Target, a DUF1499 domain-containing protein from Synechococcales: MLLALVFTAPGAARASLLHLEGAPPPDLGLHQEHISPCPSPAHCAREDWSVTNPAAALEKLLPAVLALEGIEIVETGSGYIHATATSRIFGFVDDLELHAAAADGVIEARSLSRVGDSDLGVNGRRLATLRRALEAA

Starting binder, a nanobody numbered sequentially along its chain: DVQLVESGGGLVQPGGSLRLSCAASESISSSPLMAWYRQGPGEQRELVAVIMNDGFKVYADSVKGRFTISRDNAKNMVYLLMSNLRPEDTAVYYCNRGNRDPWGQGTQVTVSS

All structures and binding changes described here are computed predictions, not experimental observations.

## Variant 1

Does p.Leu33Phe + p.Phe56Tyr cost the binder any affinity for the target?

Result: Yes, predicted binding weakens. In the starting design, binder Leu33 in CDR1 rests against target Ile73, and binder Phe56 in CDR2 against target Glu59. The variant cannot be placed reliably, so its contacts offer no explanation. The starting design remains the baseline.

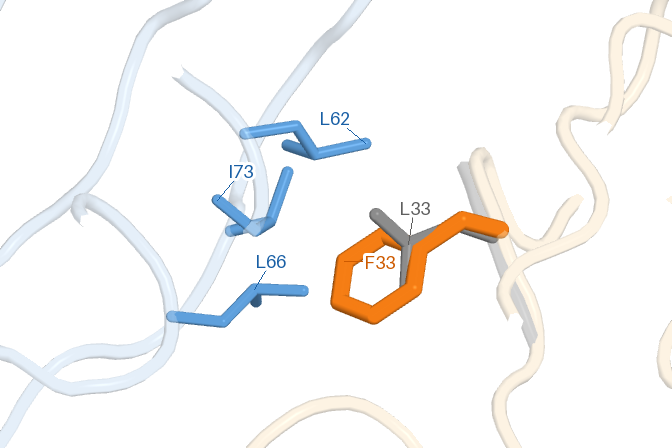
p.Leu33Phe overlaid on the baseline pose, with the old side chain gray, the new one orange, and target Leu62, Leu66 and Ile73 blue. The close-ups each come from a single predicted structure, whose polar contacts are dashed; the discussion ignores those that don't recur across predictions.

## Variant 2

Is p.Asn99Trp + p.Arg100His a gain-of-affinity pair?

Result: No, it reduces predicted affinity. In the baseline's CDR3, Asn99 hydrogen-bonds to the backbone of target Leu66, and Arg100 touches target Glu72. Giving up a small polar group and a positive charge may hurt, though the variant's pose is too uncertain to tell.

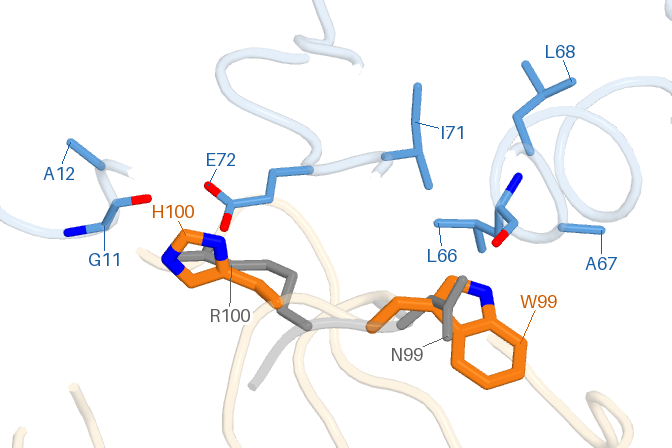
p.Asn99Trp + p.Arg100His overlaid on the baseline pose, near target Leu66, Ala67, Leu68, Ile71 and Glu72.

## Variant 3

Could p.Asp101Arg give the binder a tighter hold on the target?

Result: No, the predicted hold stays similar. Binder Asp101 in CDR3 has no stable target contact, which may be why reversing its charge matters little. The variant's placement is uncertain, and the baseline stands.

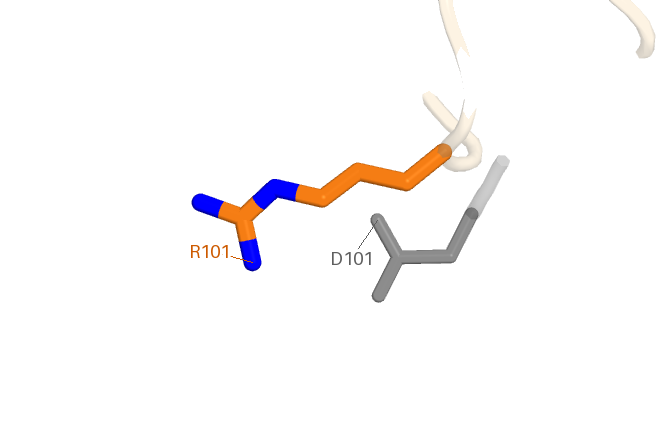
p.Asp101Arg, with no target residue close enough to draw.

## Variant 4

Does p.Pro32Phe + p.Leu33Ser + p.Gly98Tyr cost anything in binding?

Result: Yes, binding is expected to fall. Binder Pro32 and Leu33 originally meet target Ile73, while Gly98 in CDR3 only grazes target Leu66 and Ile71. Two new rings could crowd this surface, and serine offers less hydrophobic contact, but there is no dependable pose and no substitution can be singled out.

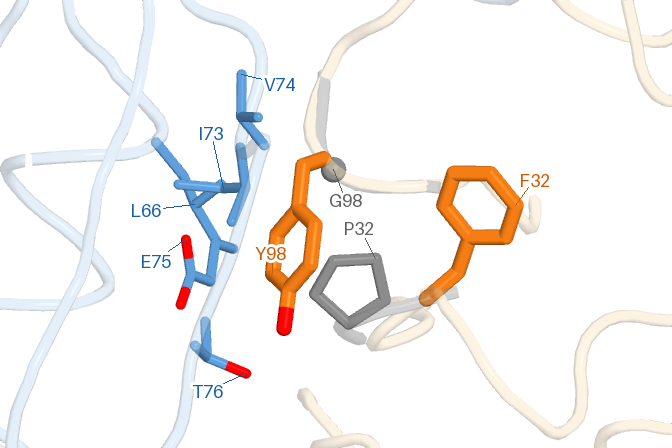
p.Pro32Phe + p.Gly98Tyr overlaid on the baseline pose, with target Leu66 and Ile73 through Thr76.

## Variant 5

Is p.Met52Leu + p.Phe56Arg + p.Val58Thr a gain-of-affinity combination?

Result: No, computed affinity drops. In the baseline's CDR2, Met52 touches target Leu62 and Thr76, Phe56 meets target Glu59, and Val58 meets target Pro63. Arginine might seem a natural partner for the glutamate, but no reliable pose emerges to show such a pairing or explain the loss.

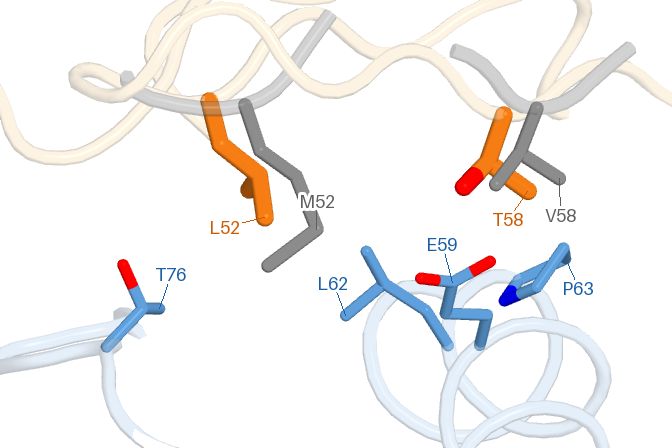
p.Met52Leu + p.Val58Thr, with target Glu59, Leu62, Pro63 and Thr76.

## Variant 6

Could p.Met52Leu + p.Phe56Thr + p.Asp101Arg tighten the binder's hold?

Result: Yes, the predicted hold is far tighter, and this becomes the baseline. Binder Leu52 keeps methionine's contact with target Leu62 but not Thr76, and binder Thr56 takes the ring's place against target Glu59. Binder Arg101 finds no steady partner and changes little on its own, which points toward the CDR2 pair. Compact side chains may fit the target helix better, although Leu52 also appears in variant 5 and so does not guarantee a gain.

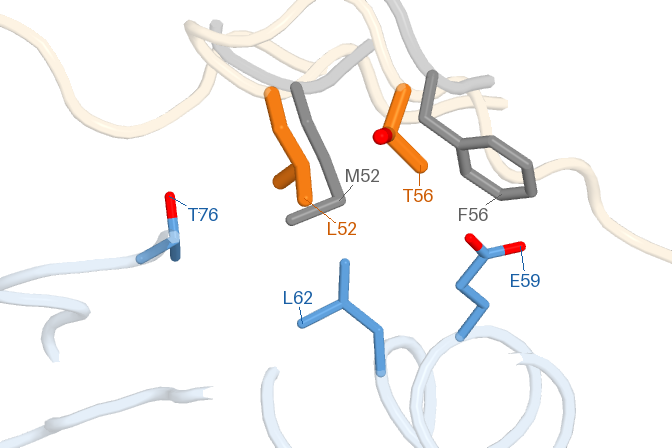
p.Met52Leu + p.Phe56Thr, with target Glu59, Leu62 and Thr76.

## Variant 7

Does p.Pro32Val + p.Val50Ile + p.Arg100Lys come at a cost in binding?

Result: Yes, modelled binding weakens. Binder residue 32 trades target Ile73 and Val74 for Thr76, and binder Leu33 also loses target Ile73. In CDR2, Ile50 reaches target Pro63 and Leu66 as well as Leu62, while binder Lys100 preserves the salt bridge that arginine now makes with target Glu72. Lost packing along the target strand is a plausible cause, though it is not isolated.

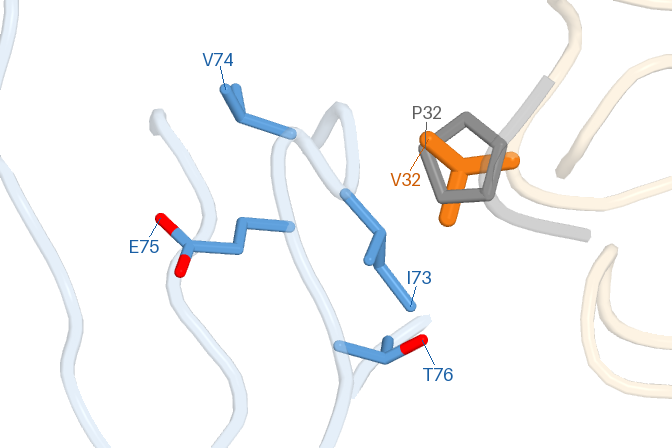
p.Pro32Val, with target Ile73, Val74, Glu75 and Thr76.

## Variant 8

Is p.Leu33Val + p.Arg100Tyr an affinity-raising pair?

Result: No, it lowers predicted affinity. Binder Val33 retains leucine's contacts with target Leu66 and Ile73, and binder Val50 gains target Leu66. Binder Tyr100 still lies against target Glu72 but, being uncharged, forfeits the salt bridge, which may account for the decline.

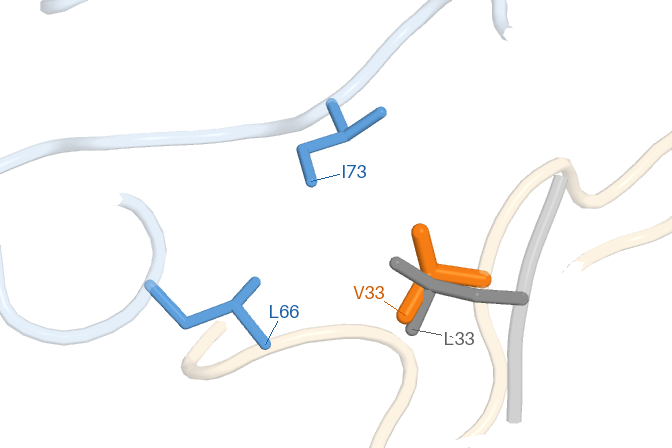
p.Leu33Val, with target Leu66 and Ile73.

## Variant 9

Could p.Lys57Arg give the binder a firmer grip?

Result: No, the computed grip is about the same. This CDR2 substitution keeps the positive charge, and neither side chain consistently touches the target. The baseline is unchanged.

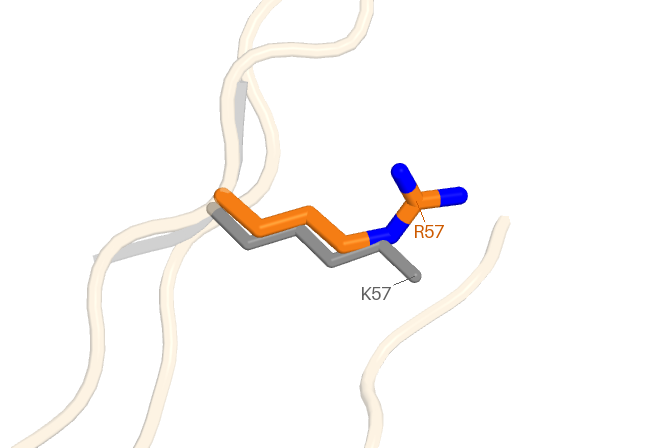
p.Lys57Arg, with no target residue near enough to show.

## Variant 10

Does p.Leu33Ala + p.Lys57Arg sacrifice any binding?

Result: No, it gains predicted binding, and both substitutions enter the baseline. Binder Arg57 still has no steady contact and is neutral alone, so Ala33 probably drives the gain. The alanine keeps target Ile73 and releases target Leu66, whose backbone now hydrogen-bonds with binder framework residue Tyr37. Binder Val50 shifts from target Leu62 to Leu66, binder Arg97 gains a salt bridge with target Glu72, and binder Asn99 loses its bond to target Leu66. The small, nonpolar methyl group may let the surrounding residues settle into a better fit.

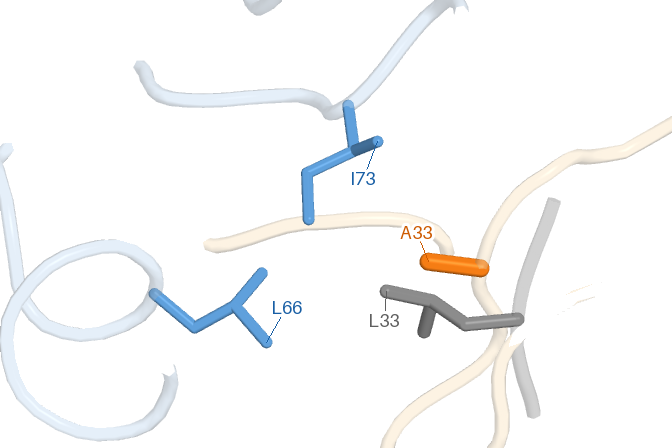
p.Leu33Ala, with target Leu66 and Ile73.

## Variant 11

Is p.Ser31Ile a gain-of-affinity substitution?

Result: Yes, predicted affinity improves, and Ile31 joins the baseline. Neither serine nor isoleucine at this CDR1 position makes lasting contact with the target, so the contacts do not explain the gain.

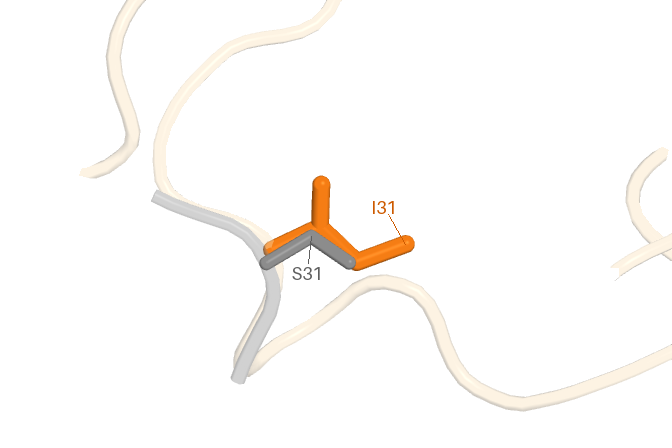
p.Ser31Ile, with no target residue within drawing range.

## Variant 12

Could p.Arg100Lys + p.Arg101Ile strengthen the hold on the target?

Result: No, the modelled hold stays similar, and the baseline keeps both arginines. Binder Lys100 preserves the packing against target Gly70 and Glu72 and the salt bridge to the latter, suggesting that either positive side chain serves. Binder Arg101 now sits near the like charge of target Arg88, and Ile101 replaces that potential repulsion with packing, without a net benefit for the pair.

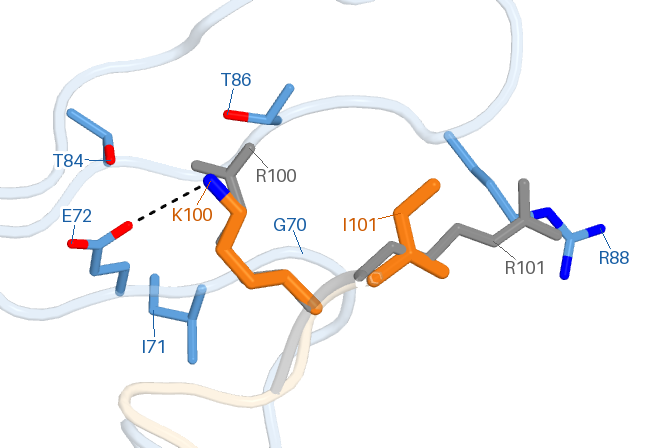
p.Arg100Lys + p.Arg101Ile, with target residues including Gly70, Glu72 and Arg88.

## Variant 13

Does p.Pro32Tyr cost anything in binding to the target?

Result: Yes, the predicted loss is large. Binder Tyr32 keeps target Ile73 but exchanges Val74 for packing and a hydrogen bond with target Thr76. Elsewhere, binder Tyr37 loses its packing against target Leu66, and binder Thr56 and Val58 part from target Glu59. The larger ring, or the loss of proline's rigidity, may shift the binder away from the helix at a cost the new bond cannot repay.

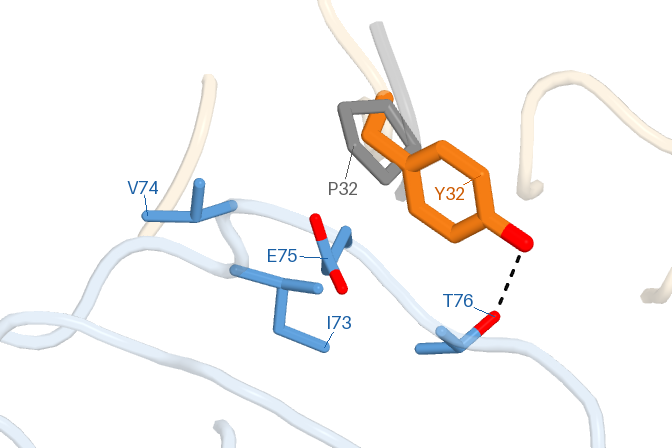
p.Pro32Tyr, with target Ile73, Val74, Glu75 and Thr76.

## Variant 14

Is p.Ala33Leu + p.Thr56Lys a gain-of-affinity pair?

Result: No, computed affinity falls sharply. Binder Leu33 reaches target Leu62 and Leu66 besides Ile73, and binder Lys56 adds a salt bridge with target Glu59. Binder Asn99 regains its bond to the backbone of target Leu66. However, binder Tyr37, Val58 and Asn99 lose their packing against target Leu66, Glu59 and Leu68, respectively. Restoring leucine may undo the fit reached in variant 10, though lysine could share the blame.

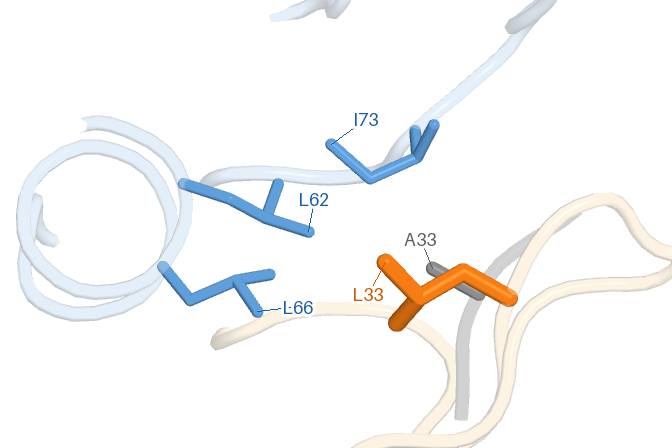
p.Ala33Leu, with target Leu62, Leu66 and Ile73.

## Variant 15

Could p.Leu52Trp give the binder a tighter hold?

Result: No, a far looser hold is predicted. Binder Leu52 sits against target Leu62, whereas the tryptophan variant has no trustworthy pose. Its double ring is probably too large for a site that accepts leucine or methionine.

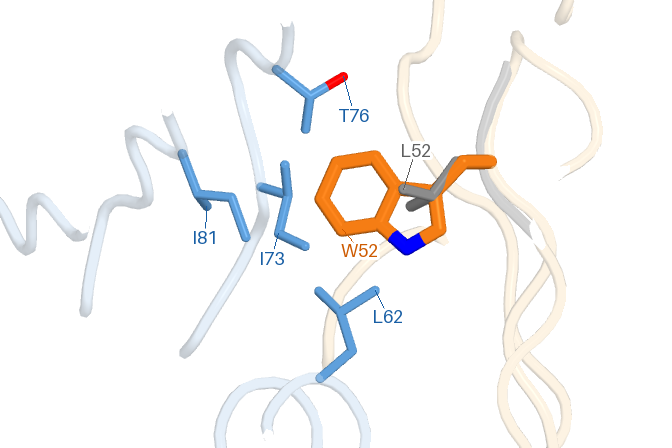
p.Leu52Trp overlaid on the baseline pose, with target Leu62, Ile73, Thr76 and Ile81.

## The final design

Which design comes out best?

Variant 11 does, with far stronger predicted binding than the start and a confidently modelled interface. It carries p.Ser31Ile + p.Leu33Ala + p.Met52Leu + p.Phe56Thr + p.Lys57Arg + p.Asp101Arg.

Final sequence: DVQLVESGGGLVQPGGSLRLSCAASESISSIPAMAWYRQGPGEQRELVAVILNDGTRVYADSVKGRFTISRDNAKNMVYLLMSNLRPEDTAVYYCNRGNRRPWGQGTQVTVSS

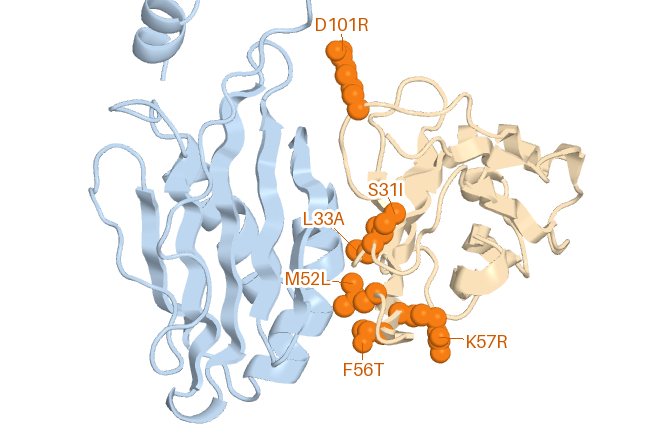
The final complex, with the target pale blue, the binder pale orange and the side chains that differ from the start as orange spheres.

## What does this target want from a binder?

Along the target helix, the predictions favor compact, uncharged CDR2 side chains: Val50 on target Leu66, Leu52 on target Leu62, and Thr56 and Val58 by target Glu59. Binder framework residues Tyr37 and Leu47 complete the patch around target Leu66. Beside target Ile73, they favor the binder's small, nonpolar Pro32 and Ala33. Binder Ile31 also helps, for reasons unknown.

In CDR3, the favored arrangement is polar. Binder Asn99 hydrogen-bonds to the backbone of target Ala67, Leu68, Gly70 and Ile71, while positive charges at binder positions 97 and 100 pair with target Glu72. Lysine appears to serve as well as arginine at 100.

The predictions argue against large aromatic rings at binder positions 32 and 52 and, less directly, against bulk at 33 or loss of the charge at 100. A new hydrogen bond or salt bridge need not improve predicted binding when existing packing is lost along with it.